# Antibody substitutions against a cyanobacterial DUF4327 protein

The binder, an antibody Fv, covered a two-part surface on a DUF4327 domain-containing protein from Cyanophyceae. One part was helical, with aromatic side chains set among charged ones. The other was mainly a loop bearing aspartates, leucines and an arginine.

Target sequence: MISTASSKRYSLKSIQEEAHSLVEIGLITVDQPLRILFEYMPAKQWHRIEWELEKNDFLLRDRIIDLIGKLEWEDD

Starting heavy and light chains: VH: EVQLVESGGGLVQPGGSLRLSCAASGFTFDNFLINWVRQAPGKGLEWVSWITGKKGRTYYADSVKGRFTISRDNAKNSLSLQMNSLRDEDTAVYYCARGKNPDDPDDKFVWGQGTTVTVSS VL: DIQMTQSPSSVSASVGDRVTITCRASQGISMLFAWYQQKPGKAPKFLIYADDTLDSGVPSRFSGSGSGTDFTLTISSLQPEDFATYYCLQYYDDPYTFGGGTKVEIK

Modelled complex:
Amino acid sequence: MISTASSKRYSLKSIQEEAHSLVEIGLITVDQPLRILFEYMPAKQWHRIEWELEKNDFLLRDRIIDLIGKLEWEDD
Amino acid sequence: EVQLVESGGGLVQPGGSLRLSCAASGFTFDNFLINWVRQAPGKGLEWVSWITGKKGRTYYADSVKGRFTISRDNAKNSLSLQMNSLRDEDTAVYYCARGKNPDDPDDKFVWGQGTTVTVSS
Amino acid sequence: DIQMTQSPSSVSASVGDRVTITCRASQGISMLFAWYQQKPGKAPKFLIYADDTLDSGVPSRFSGSGSGTDFTLTISSLQPEDFATYYCLQYYDDPYTFGGGTKVEIK
Repeated sequence: MISTASSKRYSLKSIQEEAHSLVEIGLITVDQPLRILFEYMPAKQWHRIEWELEKNDFLLRDRIIDLIGKLEWEDD
Repeated sequence: EVQLVESGGGLVQPGGSLRLSCAASGFTFDNFLINWVRQAPGKGLEWVSWITGKKGRTYYADSVKGRFTISRDNAKNSLSLQMNSLRDEDTAVYYCARGKNPDDPDDKFVWGQGTTVTVSS
Repeated sequence: DIQMTQSPSSVSASVGDRVTITCRASQGISMLFAWYQQKPGKAPKFLIYADDTLDSGVPSRFSGSGSGTDFTLTISSLQPEDFATYYCLQYYDDPYTFGGGTKVEIK
């Protein structure tokens, strides 16, 4: 079991960074809904994550690309 | 104190229009997505629509899409539901509701008292 | 749409009884699931959200459990104020949908 920061307060920035990392390593894609993130985050933290998203006008139905912006995914 | 108060319900004929309002107080209104939910006599709840806090993005139940319009005015802490082309099946008590802020341990889910819409000839 | 099938539709029970109500979703949903209580002529009162978390001020005799498609509300020792109708709600995907309700009545 990986010790997660169960007492750690997620911010919009930290959620975006996690999503970006998951895309970079190929676990999720930019077209998937934000709710996919819950498969990679502690269940005890989801209501806080959902609140942080809602407060910043993001919804679980939005796409990952909407959350992390338009990154240079086709560059090399 | 945190409150949502609905108003604007009434008796209206089929095909008519009505505008509901929801007044919010005691919390930072634009942090919250707000819902309209309704309950027909003797039935359970049916979700109607939501609107997001800042950009005002909206979603509607299929049963009301094209006839109802949700809107908000964050400067006035108010929410509206414009209901057009009303039908008998729109007869219900209408509630506005918001979710909980998990950063406040004393916060809870908040519902208004409801406002009654009756559509009958 | 995600359909929520709630059972039983009614329960006759006495004060002190343990009452169990179930809800089944037509597809797997995560923790975005809630239970609420409603008494005649009153606005709904949320009891449990995020599957098993009690809302502020809800007595500890209420508990929620379940995962995937099957969810349960338990009242460990029924009190006089608990005679009401109980509903489940999924807010995992749009449109949000509710179960048909379970009326808990005095035996």

Numbering is sequential along each chain and follows no antibody scheme. At the start, CDR-H2 held the target loop from D57 to D62, CDR-H1 and CDR-H3 met at target W51, and the light chain lay against target R35, F38 and W46. All structures and binding effects described here, however plausible, were computed rather than measured.

## 1. Heavy K55→G

Per the model, heavy K55→G probably lowered affinity for the target. This CDR-H2 lysine had rested against target D57 and hydrogen-bonded to it through the backbone, whereas glycine hardly reached it. Neighbours picked up contacts with target D57, but heavy G53 and L33 lost backbone hydrogen bonds, suggesting that the flexible glycine let the loop shift. The starting design was kept.

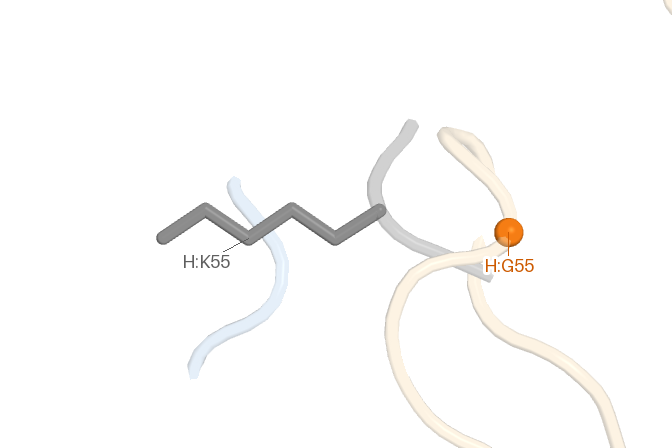
Heavy K55→G, with the old binder laid onto the new pose, the old side chain gray and the new orange; target residues, blue in close-ups, are too distant to appear. These views use one predicted model apiece and draw its polar contacts as dashes; the discussion ignores those that don't recur across predictions.

## 2. Heavy F32→Y and P102→I

The form carrying heavy F32→Y and P102→I was predicted to perform worse than the best design so far. Tyrosine in CDR-H1 still met target W51, and isoleucine in CDR-H3 kept proline's contacts with target H47, R48 and W51. The light chain even gained contacts with target H47, so the contacts did not explain the decline, and neither substitution could be blamed alone.

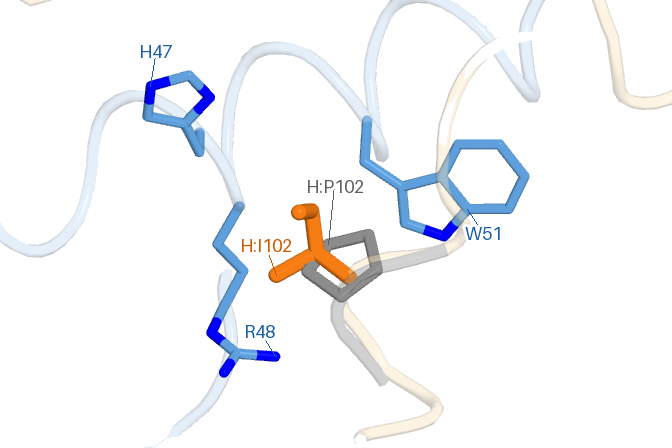
Heavy P102→I beside target H47, R48 and W51.

## 3. Light S30→R

After light S30→R, modelled binding moved neither up nor down relative to the best design so far. Arginine preserved this CDR-L1 position's contact with target W46 and added a salt bridge to target E39. The cost of desolvating and ordering a long, charged side chain may have cancelled the benefit. Serine stayed.

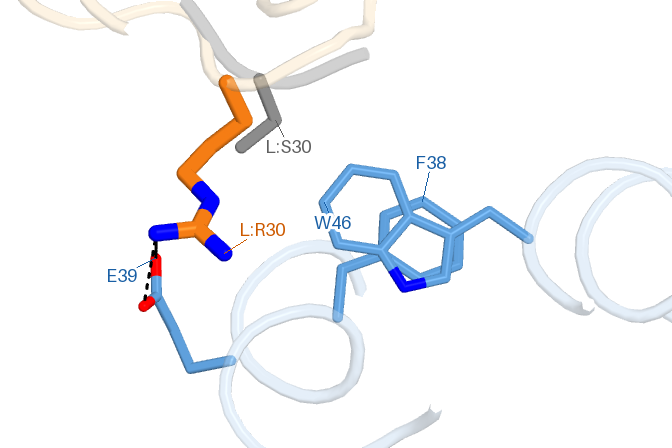
Light S30→R with target F38, E39 and W46.

## 4. Heavy F32→V

With heavy F32→V in place, the target was predicted to be engaged less well than by the best design so far. Phenylalanine had lain against target W51, which the shorter valine only grazed. Hydrogen bonds from heavy G53 and K54 also disappeared, as did the salt bridge from heavy D103 to target R9. A large ring here probably helped seat the neighbouring loops.

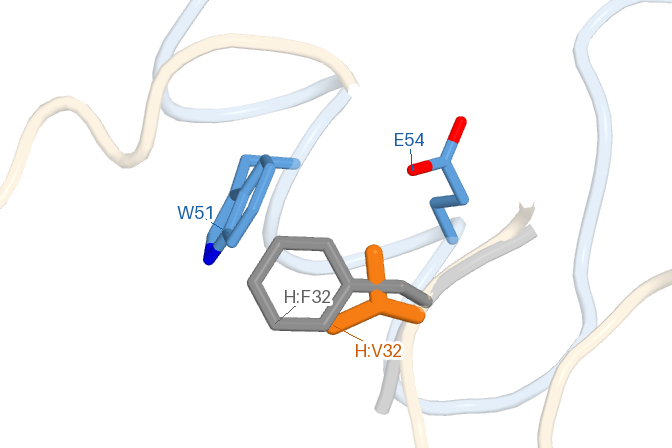
Heavy F32→V near target W51 and E54.

## 5. Light M31→Y

Computed binding after light M31→Y was about the same. Tyrosine touched target A43 and W46, just as methionine had. The ring and hydroxyl found no new partner from this CDR-L1 position, and the substitution was not carried forward.

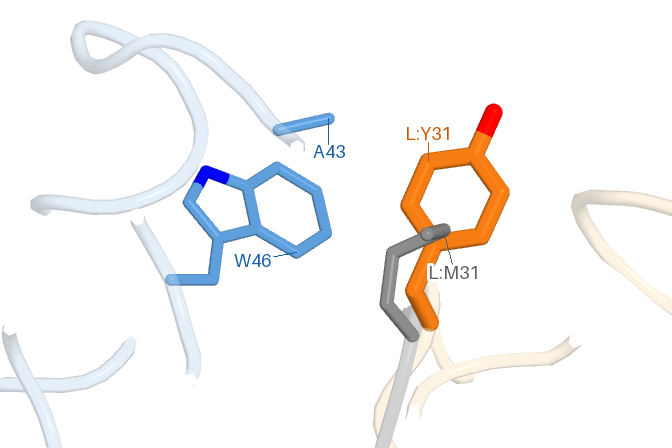
Light M31→Y beside target A43 and W46.

## 6. Heavy F32→M and G53→K

Per the model, heavy F32→M together with G53→K probably lowered affinity sharply. Phenylalanine had contacted target W51, and the glycine backbone in CDR-H2 had bonded to target D57. The new complex could not be placed reliably, so its contacts were unknown. Losing the ring, crowding the glycine site or both could have been responsible.

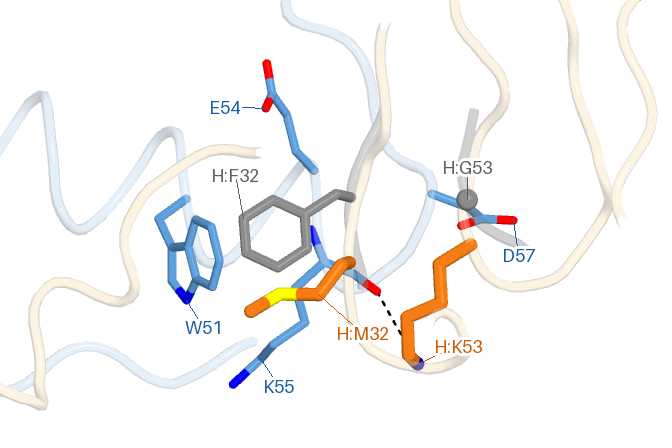
Heavy G53→K and F32→M with target W51, E54, K55 and D57.

## 7. Heavy G53→N

Against the target, the heavy G53→N form was expected to perform worse than the best design so far. Glycine's backbone hydrogen bond to target D57 gave way to glancing contacts with target E54, K55 and D57. Polar links to target E54, W51 and R9 were lost elsewhere. This turn seemed to need glycine's small size or its unusual backbone freedom.

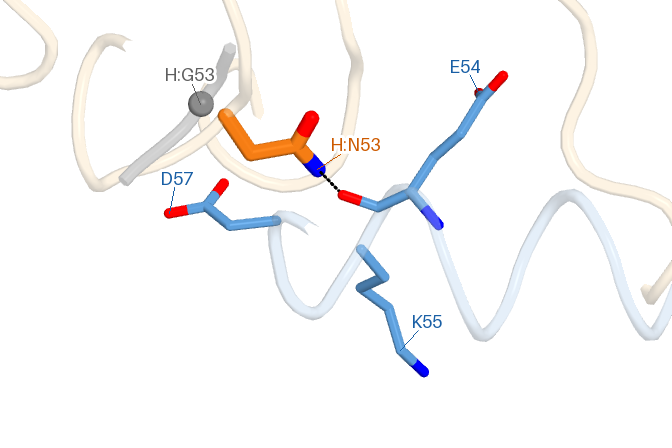
Heavy G53→N near target E54, K55 and D57.

## 8. Heavy G53→K and light M31→I

After heavy G53→K and light M31→I, modelled binding moved steeply downward. No trustworthy pose emerged to show what became of glycine's bond to target D57 or methionine's contacts with target A43 and W46. The lysine, shared with design 6, was a reasonable suspect, although it was never tested alone.

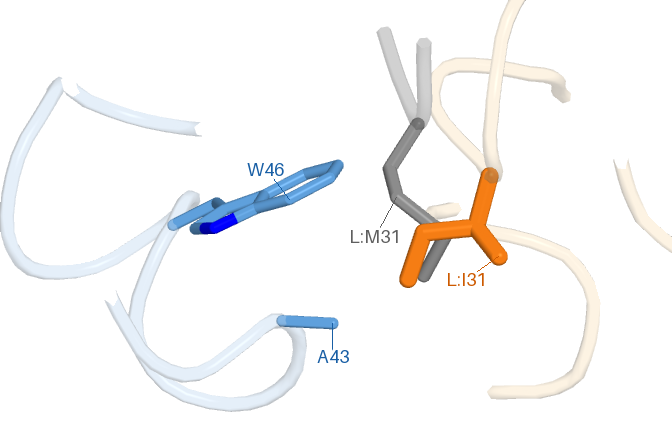
Light M31→I with target A43 and W46.

## 9. Heavy K55→H

With heavy K55→H in place, the model had the target engaged about as well as by the best design so far. Histidine retained lysine's packing and backbone bond with target D57 and added another hydrogen bond to it. Read alongside design 1, this suggested that having a side chain there mattered more than having a full positive charge. Lysine was retained.

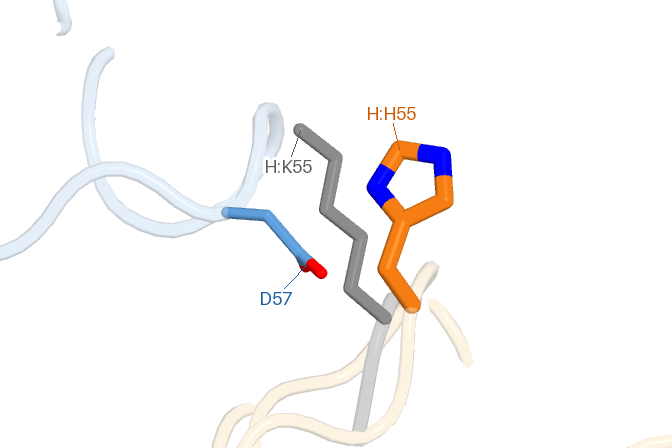
Heavy K55→H beside target D57.

## 10. Light M31→F

Predicted binding after light M31→F was essentially unchanged. Phenylalanine stayed against target W46 and exchanged target A43 for F38. Methionine, tyrosine and phenylalanine thus appeared to cover this patch equally well, and the starting design remained the best so far.

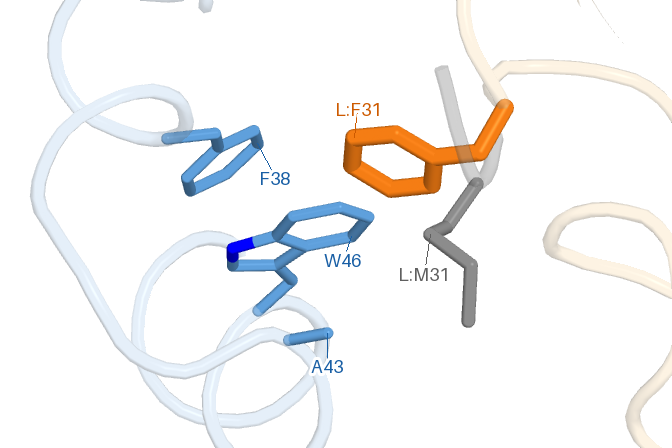
Light M31→F with target F38, A43 and W46.

## 11. Light L32→F

Per the model, light L32→F probably boosted affinity for the target. Leucine at this CDR-L1 position had reached only target F38, while phenylalanine also met target R35, W46 and L60. Nearby, light M31 gained contact with target F38, and light S30 left target W46. The broader ring plausibly filled a largely nonpolar hollow more completely. This became the best design so far.

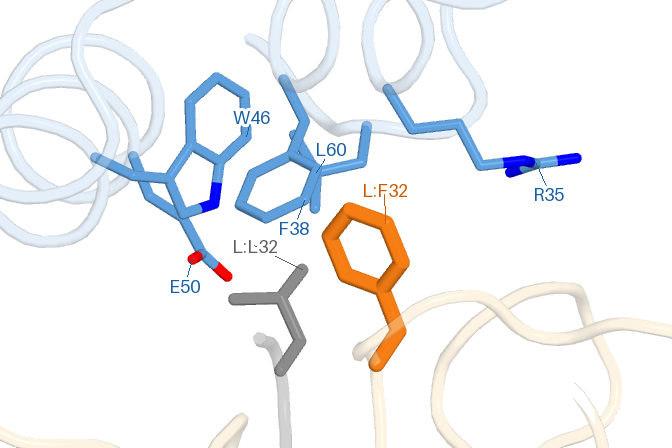
Light L32→F among target R35, F38, W46, E50 and L60.

## 12. Heavy G53→D

The heavy G53→D form was predicted to perform far worse than the best design so far. Aspartate lost the backbone bond to target D57 and scarcely contacted that residue, while heavy Y59 came away from target R61. Like asparagine, it probably distorted the turn, and its negative charge near target D57 may have added repulsion.

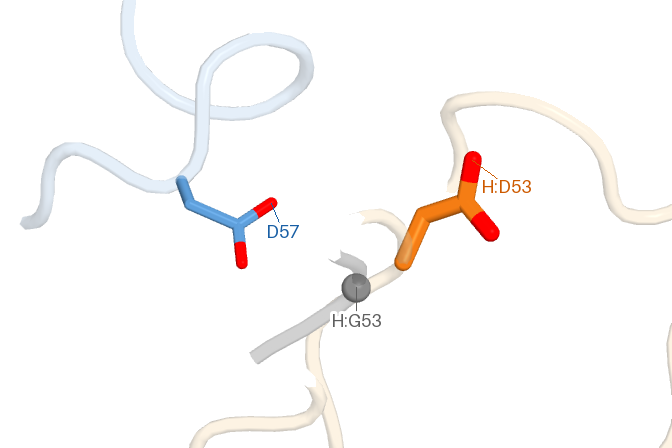
Heavy G53→D near target D57.

## 13. Light D52→G

After light D52→G, modelled binding moved upward relative to the best design so far. Neither residue at this CDR-L2 position made lasting contact with the target, so the contacts offered no explanation. Glycine might have relaxed the loop or relieved a cluster of negative charge. It was carried forward with light F32.

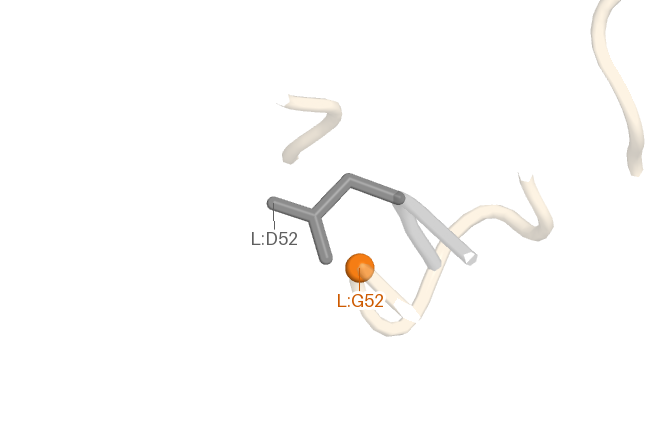
Light D52→G, with no target residue near enough to draw.

## 14. Heavy R57→S and N101→Q

With heavy R57→S and N101→Q in place, predicted engagement was far poorer than for the best design so far. The CDR-H2 arginine had bonded to the backbone of target D57, leaned on target L59 and formed a salt bridge with target D62. Serine did none of this. In CDR-H3, glutamine still touched target W51 but lacked asparagine's hydrogen bond to it. Either loss could have contributed.

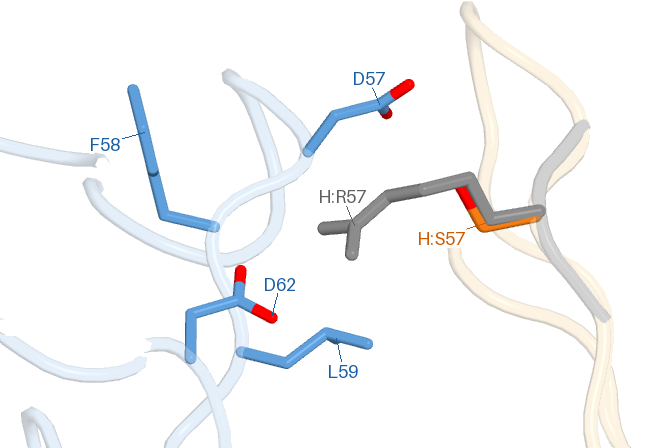
Heavy R57→S with target D57, F58, L59 and D62.

## 15. Heavy N101→D and light Y91→L

Computed binding after heavy N101→D and light Y91→L was weaker. Aspartate kept both the hydrogen bond and the packing with target W51, but placed a charge beside that ring. In CDR-L3, leucine gave up tyrosine's faint contacts with target H47, E50 and L60, and light F32 slipped off target R35. The effects of the two substitutions could not be separated.

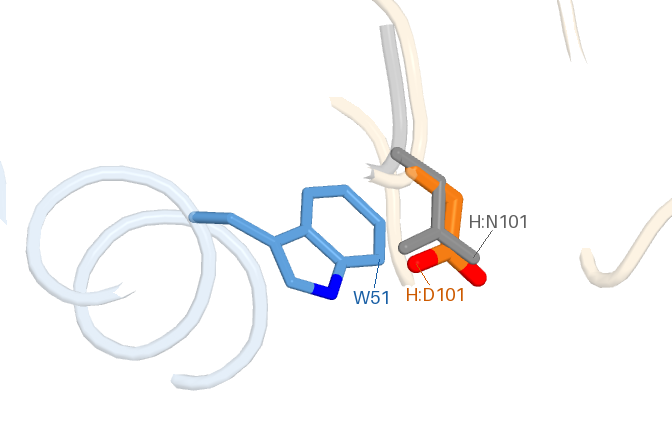
Heavy N101→D beside target W51.

## 16. Heavy F109→H and light Y96→R

Per the model, heavy F109→H with light Y96→R probably raised affinity. Neither position, in CDR-H3 and CDR-L3 respectively, touched the target consistently before or after. Elsewhere, light Y91 gained a hydrogen bond and packing with target E50, heavy K54 settled against target D57, and heavy W50 left target R61. The pair may have acted indirectly by repositioning the loops, and both substitutions were kept.

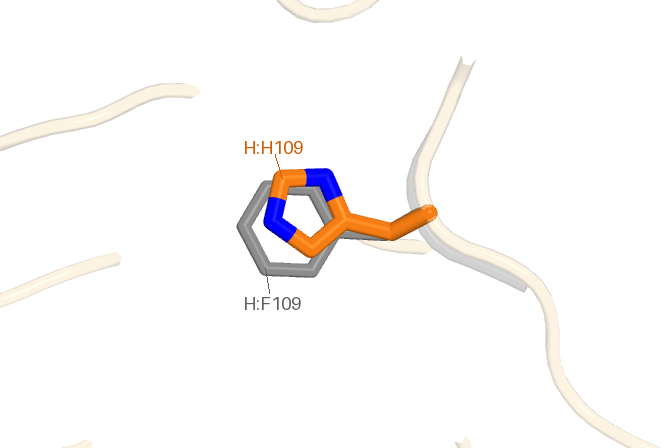
Heavy F109→H, with no target residue within drawing range.

## What this target wants from a binder

Design 16 was the best overall, combining light L32→F, D52→G and Y96→R with heavy F109→H. It was predicted to bind far better than the start, and its interface was modelled with confidence.

Final heavy and light chains: VH: EVQLVESGGGLVQPGGSLRLSCAASGFTFDNFLINWVRQAPGKGLEWVSWITGKKGRTYYADSVKGRFTISRDNAKNSLSLQMNSLRDEDTAVYYCARGKNPDDPDDKHVWGQGTTVTVSS VL: DIQMTQSPSSVSASVGDRVTITCRASQGISMFFAWYQQKPGKAPKFLIYADGTLDSGVPSRFSGSGSGTDFTLTISSLQPEDFATYYCLQYYDDPRTFGGGTKVEIK

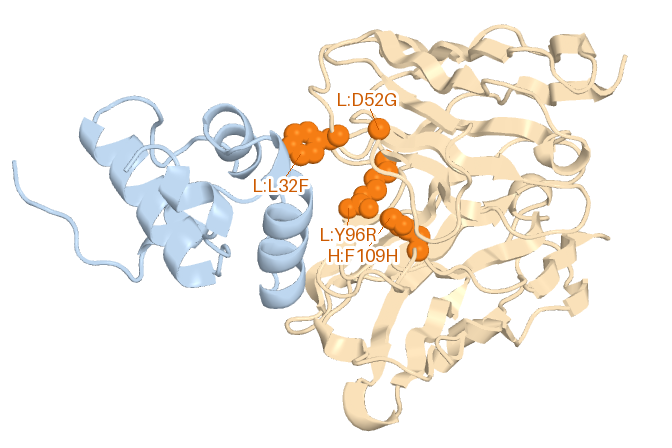
The final complex, with the target pale blue, the binder pale orange and the side chains that differ from the start as orange spheres.

On the target loop, the predictions favored a CDR-H2 whose backbone could bond to target D57. That meant glycine at heavy 53 and a side chain such as lysine or histidine at heavy 55. The best design also kept the long, positive heavy R57 paired with target D62.

On the helices, they favored phenylalanine at heavy 32 against target W51, and at light 32 against target R35, F38 and L60. Heavy N101 and light Y91 supplied hydrogen bonds to target W51 and E50. Acidic residues completed the interface, with heavy D103 pairing with target R9 and R48, and light D93 and D94 meeting the target's R35 and R61 patch. Away from direct contact, the predictions favored light G52 and the combination of heavy H109 with light R96.

Arginine at light 30 and aromatic rings at light 31 brought no predicted gain. The changes to avoid, by these predictions, were adding a side chain at heavy 53, removing the one at heavy 55, shrinking heavy F32 to valine, and combining serine at heavy 57 with glutamine at heavy 101.